# Two helices against a phosducin-domain protein: reading an interface one mutation at a time

The target was a phosducin domain-containing protein from the land plants, possibly one domain of a longer chain. The binder was a minibinder of 76 residues, and two of its helices faced the target.

Target sequence: MREATRVVRFGSVVPISGSDFVREVSQAPADVWVVVLLYKDGIQECGILLGCLEELARRYPATKFVKIISTDCIPNYPDRNLPTVLVYNNSAVKATYLGLHQFGLRKCTPEAVALALCQSDPVLT

Starting binder sequence: ESELRKKFDRSIPSNIKQFRKLIEEFEEFVREADGGGISESEIEEEFQVIVGLLYLNLRSLIPLLKQIIEEERRNR

In silico complex, binder last:
Amino acid sequence: MREATRVVRFGSVVPISGSDFVREVSQAPADVWVVVLLYKDGIQECGILLGCLEELARRYPATKFVKIISTDCIPNYPDRNLPTVLVYNNSAVKATYLGLHQFGLRKCTPEAVALALCQSDPVLT
Amino acid sequence: ESELRKKFDRSIPSNIKQFRKLIEEFEEFVREADGGGISESEIEEEFQVIVGLLYLNLRSLIPLLKQIIEEERRNR
Repeated sequence: MREATRVVRFGSVVPISGSDFVREVSQAPADVWVVVLLYKDGIQECGILLGCLEELARRYPATKFVKIISTDCIPNYPDRNLPTVLVYNNSAVKATYLGLHQFGLRKCTPEAVALALCQSDPVLT
Repeated sequence: ESELRKKFDRSIPSNIKQFRKLIEEFEEFVREADGGGISESEIEEEFQVIVGLLYLNLRSLIPLLKQIIEEERRNR
């Protein structure tokens, strides 16, 4: 039986600029799943989701979590679609979640977010 | 073929799948708005989300394509 040595790679939701997207997200190593939060300060739903993602980042440090101010990433990105979550792996978008309701009808919890993120792919490993 | 070419080729169907999902969600949004007083500007904003996300995904492929072209040039 092969014993695996755990490597702690990340552990928090890292703020990046829109100009960092290609380097930090698209060019991440092929074995790394990247969860991207597009947000703005002052939007309550963004704060709720960020709290959940911070907990998941601590729990699953092998997954890379970043946050980007929405209009810094995509010019004129509408506030009504925030928060937006993108999942990238191996230079390809794997999932897109528009709005907090994608993670739960009544209550956004870290568990609900984790369930949604892992629905089709091993995002949290 | 090269690992970079395989990576690029795999990204194409993934992008198409996500774009199709976004268009389906947009269609549902428009259908629900039909009875709810959602303005044309709100519909346009929702469409602009899809355009912005497509732009972001395509922009992310440029460095990979450049690497593939350079690798292919060196292997001639």

The site combined several surfaces of the target. Phe21, Val22 and Ser26 came from one helix, and Cys73, Arg80 and Asn81 from other helical stretches. Loops supplied Ile74, Tyr77, Pro78, Asn90 and Ser91. Strands supplied Leu86 and Tyr88, then the run from Ala92 to Thr96, then Leu98. It was largely a greasy surface, with a positive charge at Arg80 and another at Lys94.

In the starting design, the binder's first helix ran along the target's strand: Gln18 lay against Val93, Lys94 and Ala95, and Leu22 against Thr96 and Leu98. The second helix covered the rest. Its Glu46 paired with target Arg80, Val49 and Leu53 met Tyr77, and Leu56 sat among Phe21, Cys73 and Ile74.

All of this is computation, not measurement: the structures were modelled, and each mutation's effect was inferred from how a structure prediction model scored the interface. Each mutant was compared with the reference, meaning the best design so far, and replaced it only if it was predicted to be better.

## Around Tyr77, Ile74 and the Asn90 loop

The first mutant changed leucine 53 to tyrosine, in the middle of the binder's second helix. It was predicted to diminish binding, so the starting design remained the reference. Leu53 had rested on target Tyr77 and Leu86. Tyr53 left both and lay against Val93 instead, while binder residues Lys7, Leu22 and Asn57 each lost a contact. A likely reason is that the larger, partly polar ring did not fit the greasy spot that leucine had filled.

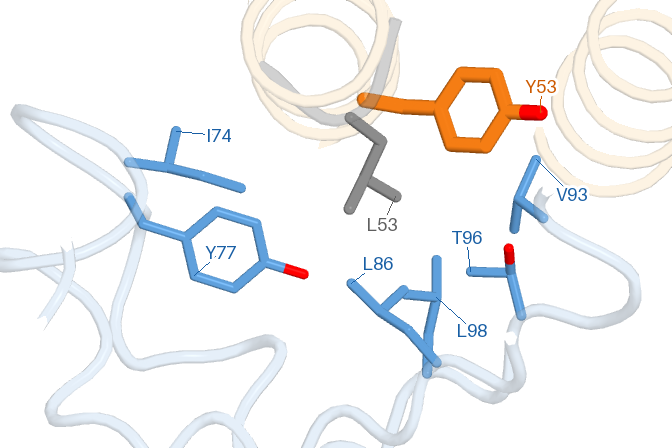
Close-up of leucine 53 to tyrosine, with the old side chain in gray, the new one in orange and target residues including Tyr77, Leu86 and Val93 in blue. Throughout, dashed lines are the polar contacts of just the one model drawn; the text follows the consensus of the predictions, so the two can differ.

Next came arginine 10 to lysine, on the first helix. Predicted affinity was essentially unchanged, and the reference stayed as it was. Arg10 had only grazed target Asn90, and Lys10 made no lasting contact at all. Both side chains are long and positively charged, and with so little contact to lose, a flat result is unsurprising.

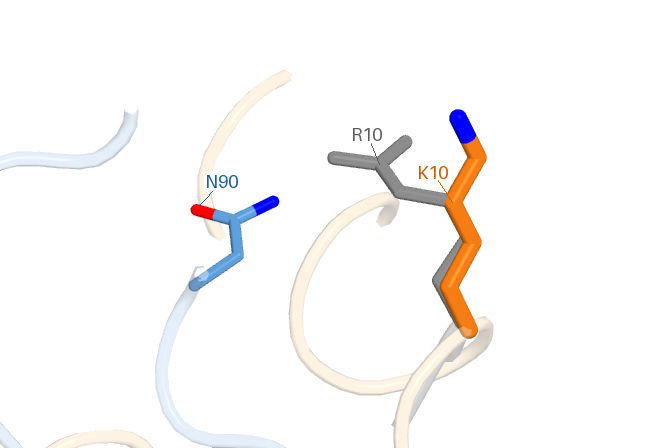
Close-up of arginine 10 to lysine, with target Asn90.

The third mutant carried glycine 52 to arginine, on the second helix near the target's Ile74 loop. This too left predicted binding about level, and the mutation was not kept. Gly52 had scarcely met Ile74, whereas Arg52 lay against it. Leu61 also gained contact with target Ser91, but Val49 lost Leu98. The gains and the loss may simply have offset each other.

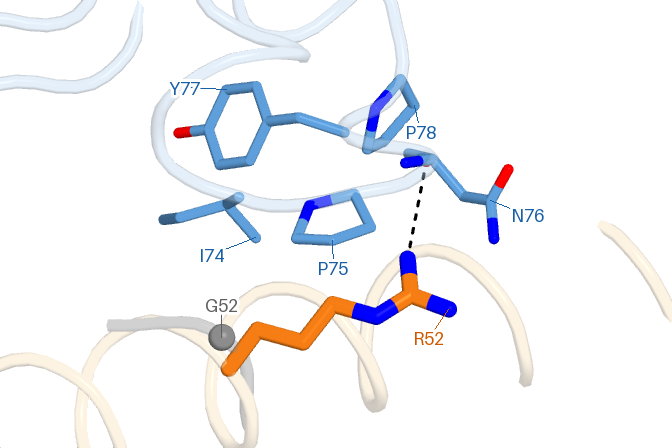
Close-up of glycine 52 to arginine, with target residues Ile74, Pro75 and Tyr77 among those drawn.

## The Phe21 pocket and the Asn90 loop

Two neighbors on the second helix then changed together: leucine 56 to glutamine and asparagine 57 to serine. Predicted affinity decreased, and the reference was retained. Leu56 had been lodged among target Phe21, Cys73 and Ile74; Gln56 kept the first two but lost Ile74. Asn57 had hydrogen-bonded to Tyr88 and lain on Val93, while the smaller Ser57 only brushed them. Either loss could have contributed, and this pair cannot say which mattered more.

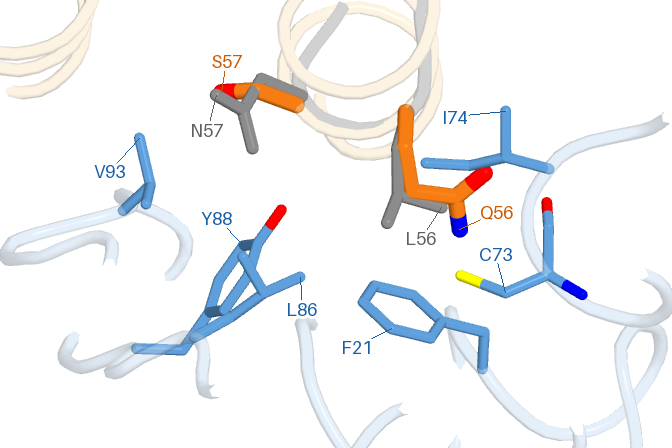
Close-up of leucine 56 to glutamine and asparagine 57 to serine, with target residues Phe21, Cys73, Ile74, Tyr88 and Val93 among those drawn.

Lysine 7 to proline followed, near the start of the first helix. The model saw no real difference, so lysine stayed in the reference. Lys7 had packed against target Asn90 and hydrogen-bonded to it; Pro7 could do little more than touch it. Elsewhere, the salt bridge to Arg80 passed from binder Glu46 to Glu42. The lost Asn90 contact seems to have been worth little by itself, or else was made up for elsewhere.

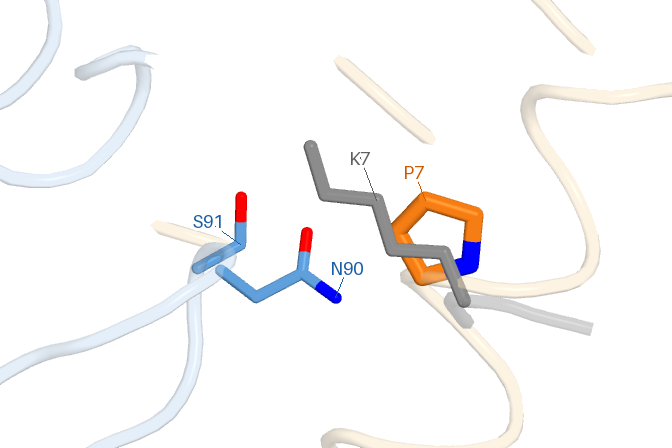
Close-up of lysine 7 to proline, with target residues Asn90 and Ser91.

## The strand at Ala92 and the neighboring loop

In the next mutant, serine 11 became alanine, on the first helix opposite target Ala92. It was predicted to boost binding, and it became the new reference. Ser11 had hardly reached Ala92, while Ala11 packed directly on it. Swapping a polar hydroxyl for a small nonpolar side chain plausibly suited a nonpolar neighbor. Binder Ser60 also gained a hydrogen bond to target Ser26, although Leu22 lost some contact with Thr96.

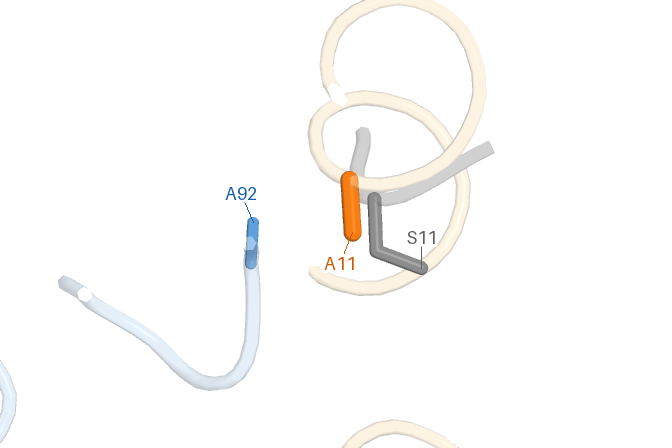
Close-up of serine 11 to alanine, with target Ala92.

With Ala11 now in place, a double mutant combined lysine 7 to asparagine with leucine 64 to phenylalanine. It was predicted to weaken binding and was set aside. Asn7, shorter than lysine, barely met target Asn90. Phe64 did the opposite, settling against Ser91 where Leu64 had made only slight contact. The hydrogen bond from Ser60 to Ser26 also disappeared. The added ring evidently did not pay for the other changes, but the two mutations were not separated.

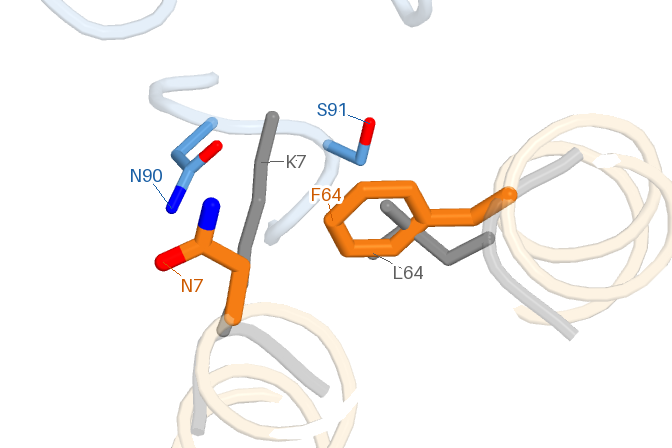
Close-up of lysine 7 to asparagine and leucine 64 to phenylalanine, with target residues Asn90 and Ser91.

## From the Pro78–Arg80 corner along the strand

Glutamate 45 to phenylalanine tested the second helix where it passed target Pro78. The predicted loss of affinity was large, and Glu45 remained. Glu45 had packed on Pro78, but Phe45 made only light contact there. The mutation also removed a negative charge close to the positive Arg80, which may be part of the explanation.

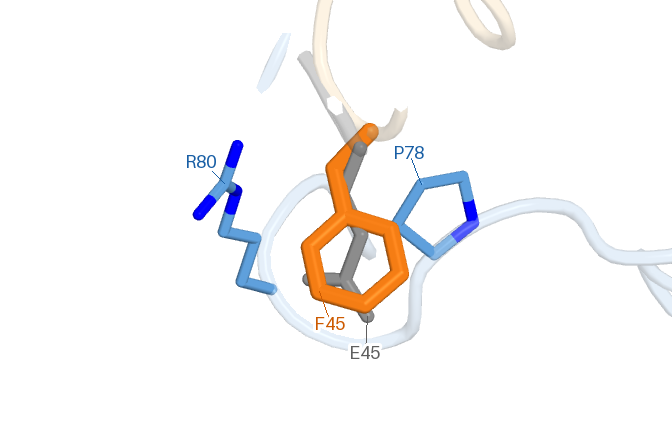
Close-up of glutamate 45 to phenylalanine, with target residues Pro78 and Arg80.

A gentler change, leucine 64 to valine, came next near the target's Ser91. Predicted binding hardly moved, and the reference did not change. Both side chains are nonpolar and both touched Ser91 only lightly, so one could stand in for the other. Leu61, nearby on the binder, picked up contact with Ser91.

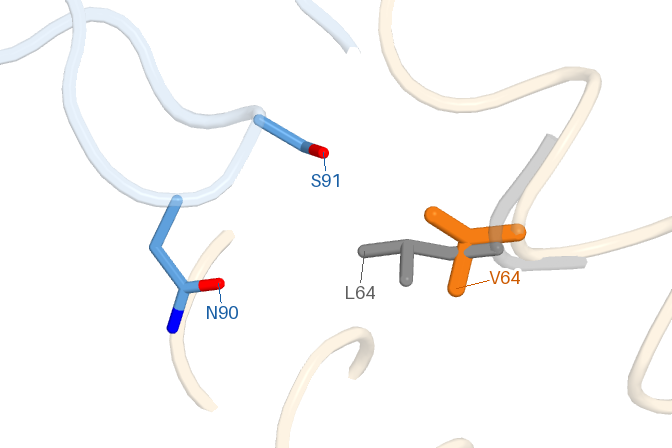
Close-up of leucine 64 to valine, with target residues Asn90 and Ser91.

Glutamine 18 to histidine probed the first helix where it lay along the target's strand. Predicted affinity fell, and glutamine was kept. Gln18 had packed on Val93, Lys94 and Ala95, and its side chain had hydrogen-bonded to the backbone of Lys94 and Thr96 as well as to Thr96 itself. His18 kept contact with Val93 and Ala95 but made none of those hydrogen bonds. Their loss is the simplest explanation for the decline.

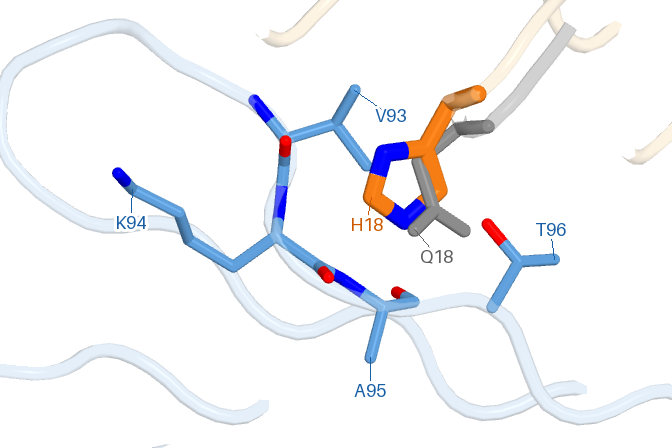
Close-up of glutamine 18 to histidine, with target residues Val93, Lys94, Ala95 and Thr96.

The following mutant joined glutamate 45 to tyrosine with serine 60 to lysine, both on the second helix. Predicted binding dropped severely, and neither mutation was carried forward. In the reference, Glu45 lay on target Pro78 and Ser60 hydrogen-bonded to Ser26. The model could not place the mutant with any confidence, so there are no new contacts to interpret, and the blame cannot be divided between the two.

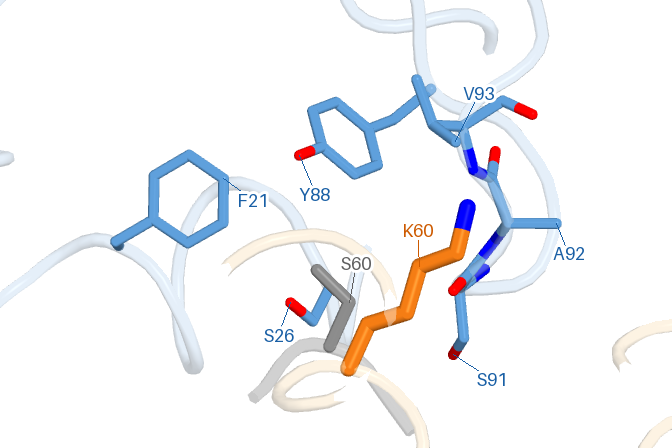
Close-up of serine 60 to lysine, laid onto the earlier design's pose, with target residues Phe21, Ser26 and Ser91 among those drawn.

## Ser91, Thr96 and Ala92

Leucine 61 to alanine shortened a side chain on the second helix near target Ser91. It was predicted to diminish binding greatly, and the reference kept its leucine. That is more than the contacts explain: Leu61 had only skimmed Ser91, and Ala61 lost even that, while Lys7 gained contact with the same residue. Leucine may have served the binder's own packing, but the contacts cannot confirm this.

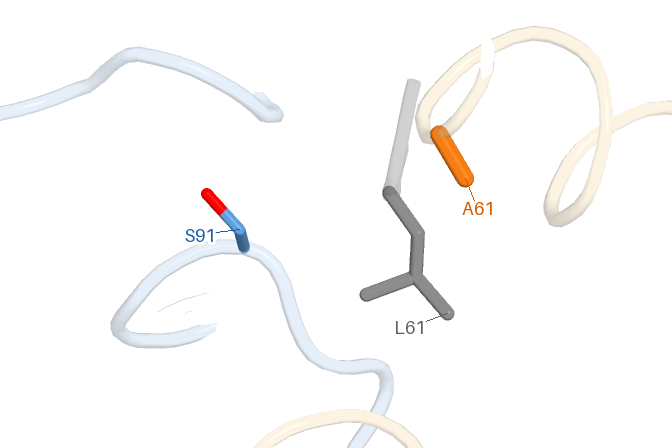
Close-up of leucine 61 to alanine, with target Ser91.

Leucine 22 to tryptophan and glutamate 45 to tyrosine were then tried together, one on each helix. Predicted affinity again fell sharply, and both original residues stayed. Trp22 packed on target Val93 and hydrogen-bonded to Thr96; Tyr45 lay on Pro78 and Arg80. Yet Lys7 lost Asn90, Ala11 lost Ala92, and Gln18 lost a hydrogen bond to the backbone of Lys94. The bulky newcomers may have disturbed the first helix's fit, though which one did so is unknown.

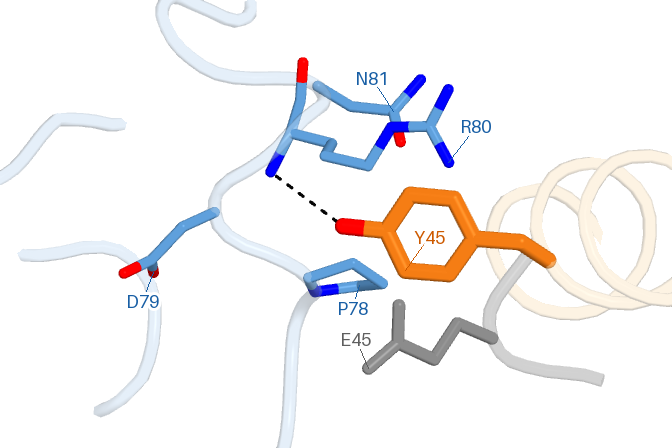
Close-up of glutamate 45 to tyrosine, with target residues Pro78, Asp79, Arg80 and Asn81.

Alanine 11, introduced earlier, was now changed to glutamate. The model predicted a large loss of binding, so alanine was retained. Glu11 still packed on target Ala92 and even formed a salt bridge with Lys94, but Gln18 lost its hydrogen bond to Thr96. A long, charged side chain probably sat poorly beside nonpolar Ala92, and the new salt bridge did not make up for it.

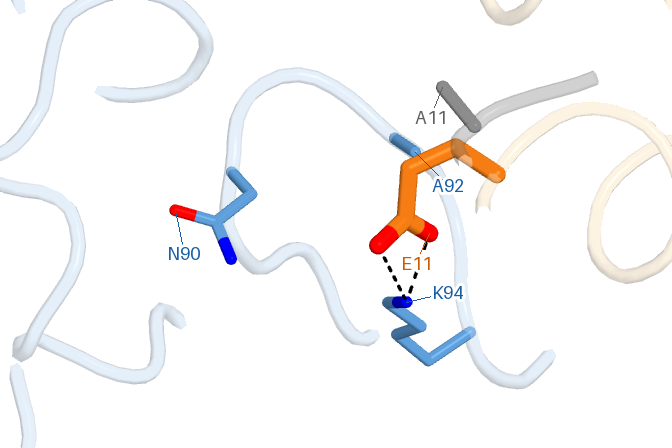
Close-up of alanine 11 to glutamate, with target residues Asn90, Ala92 and Lys94.

## Back to the Ile74 loop, the pocket and Arg80

Glycine 52 was revisited, this time as tryptophan. Predicted binding was about equal to the reference, which therefore stood. Trp52 covered target Ile74 and Pro75, where glycine had offered almost nothing. In exchange, Ala11 lost Ala92, Val49 lost Asn81 and Leu56 lost Ile74. New contact at one point seems to have been paid for at others.

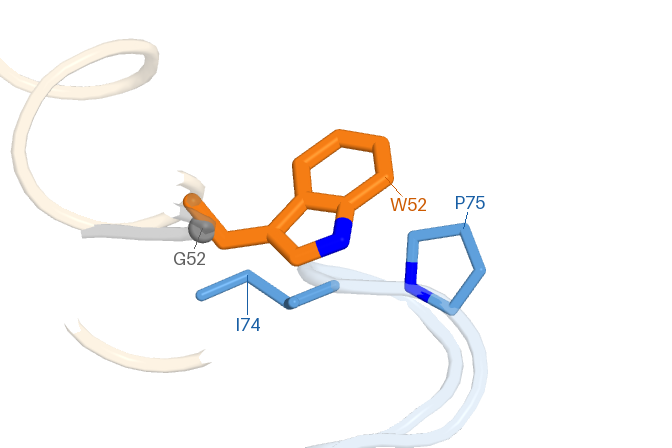
Close-up of glycine 52 to tryptophan, with target residues Ile74 and Pro75.

Leucine 56 to asparagine changed the pocket residue on its own. It was predicted to reduce binding, and leucine held its place. Asn56 remained against target Phe21 and Ile74 but lost Cys73. A shorter, polar side chain is a plausible mismatch for this mostly greasy pocket.

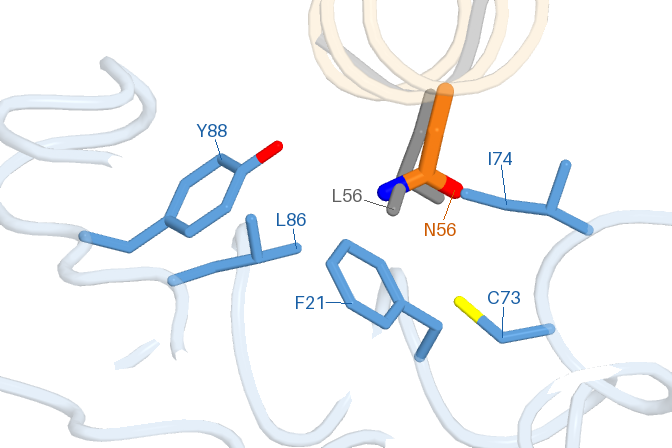
Close-up of leucine 56 to asparagine, with target residues Phe21, Cys73 and Ile74 among those drawn.

Two acidic neighbors changed next: glutamate 45 to glutamine and glutamate 46 to aspartate. Predicted affinity declined, and the glutamates were kept. Gln45 still lay on target Pro78, and Asp46 still paired with Arg80, but the hydrogen bond to Asn81 was gone. Less negative charge and a shorter acid may both have hurt; the pair does not separate them.

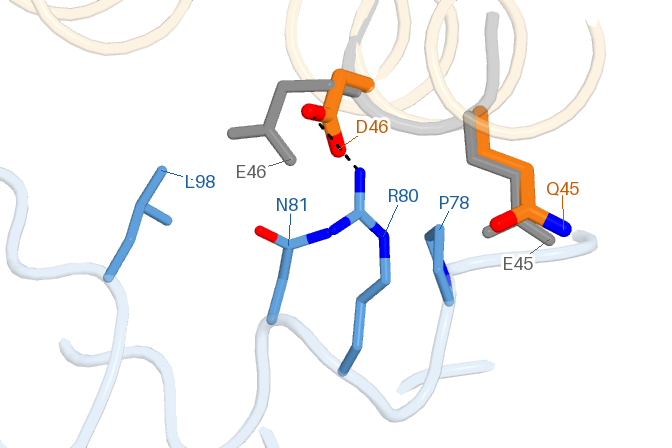
Close-up of glutamate 45 to glutamine and glutamate 46 to aspartate, with target residues Pro78, Arg80 and Asn81 among those drawn.

## The strand face at Val93 and the Tyr77 loop

Asparagine 57 to phenylalanine placed an aromatic ring at the center of the second helix. It was predicted to boost binding and became the new reference. Asn57 had hydrogen-bonded to target Tyr88 and touched Val93. Phe57 gave up that bond but spread over Leu86, Val93 and Thr96, a largely nonpolar surface that a large greasy ring should suit. Asn15 also gained a hydrogen bond to the backbone of Val93.

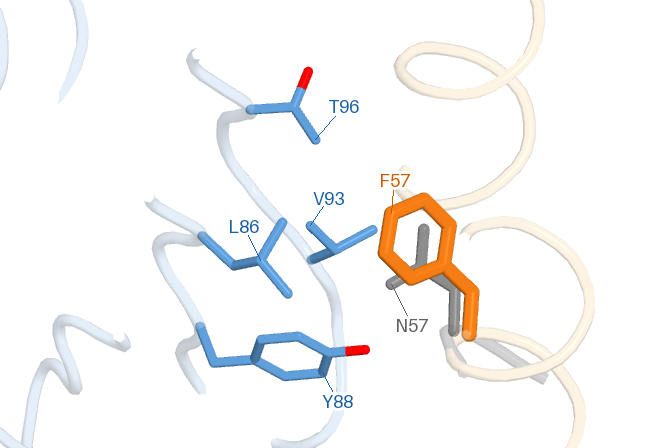
Close-up of asparagine 57 to phenylalanine, with target residues Leu86, Tyr88, Val93 and Thr96.

On top of Phe57, another double mutant joined serine 14 to alanine with valine 49 to glycine. Predicted affinity increased, and both mutations entered the reference. Their own contacts do not explain why. Ser14 had hydrogen-bonded to the backbone of target Val93, and Val49 had packed on Tyr77, Pro78, Asn81 and Leu98; Ala14 and Gly49 only grazed the surface. Gln18 did gain contact with Thr96, and Ser60 recovered its hydrogen bond to Ser26. Which mutation helped remains open.

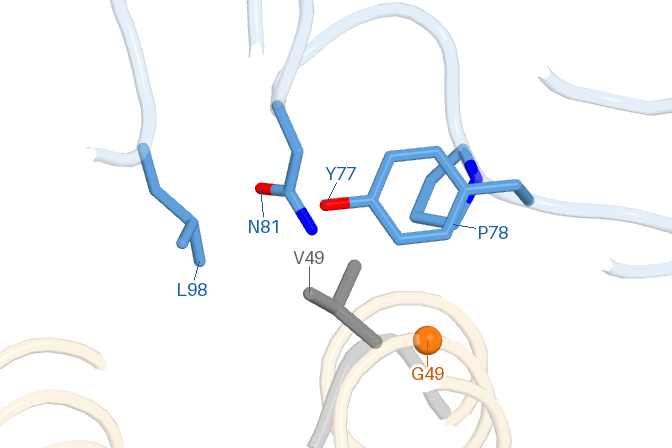
Close-up of valine 49 to glycine, with target residues Tyr77, Pro78, Asn81 and Leu98.

## The final design

That mutant was the best of the series. It carried Ala11, Ala14, Gly49 and Phe57, and its predicted binding was far better than the starting design's, with a confidently modelled interface. Whether it binds in reality is unknown.

Final binder sequence: ESELRKKFDRAIPANIKQFRKLIEEFEEFVREADGGGISESEIEEEFQGIVGLLYLFLRSLIPLLKQIIEEERRNR

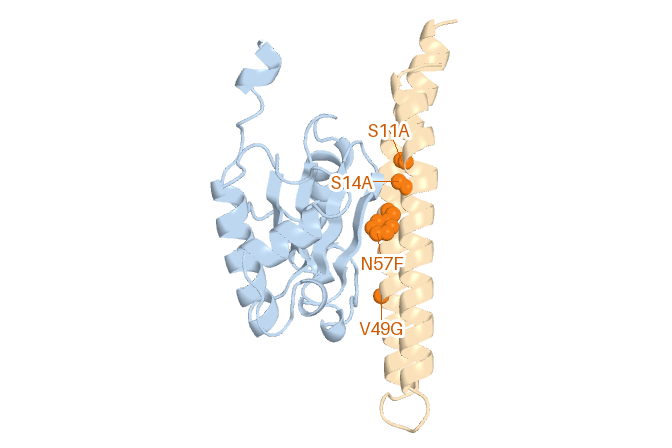
The whole final complex, with the target in pale blue, the binder in pale orange and the side chains that differ from the start as orange spheres.

## What this target wants from a binder

Along the target's strand from Ala92 to Thr96, the predictions favor a close-fitting first helix. Opposite Ala92, a small nonpolar residue did best: alanine beat serine, and glutamate was much worse despite its salt bridge. At position 18, glutamine is favored over histidine, probably for its hydrogen bonds along the strand.

On the second helix, the predictions favor greasy side chains over the target's greasy surface. Phenylalanine 57 suited Leu86, Val93 and Thr96. Leucine 56 suited the pocket of Phe21, Cys73 and Ile74, where asparagine was worse, as was glutamine in a double mutant. Leucine 53 was better than tyrosine beside Tyr77 and Leu86, so bulk is not welcome everywhere. Leucine 61 is also worth keeping, though its contacts do not show why.

Near Pro78 and Arg80, acidic residues are favored. In the final model, Glu42, Glu45 and Glu46 all paired with Arg80. Phenylalanine at 45 was costly by itself, and every combination that replaced Glu45 also lost ground.

Some positions were forgiving. Position 10 accepted lysine, position 64 accepted valine, and position 52 accepted arginine or tryptophan without benefit. Proline at 7 was neutral, but asparagine there was tested only alongside another mutation. Alanine 14 and glycine 49 are favored as a pair, and their separate effects remain unknown. The broader caution is that a new contact, even a salt bridge, did not guarantee a better prediction: what the rest of the interface gave up mattered too.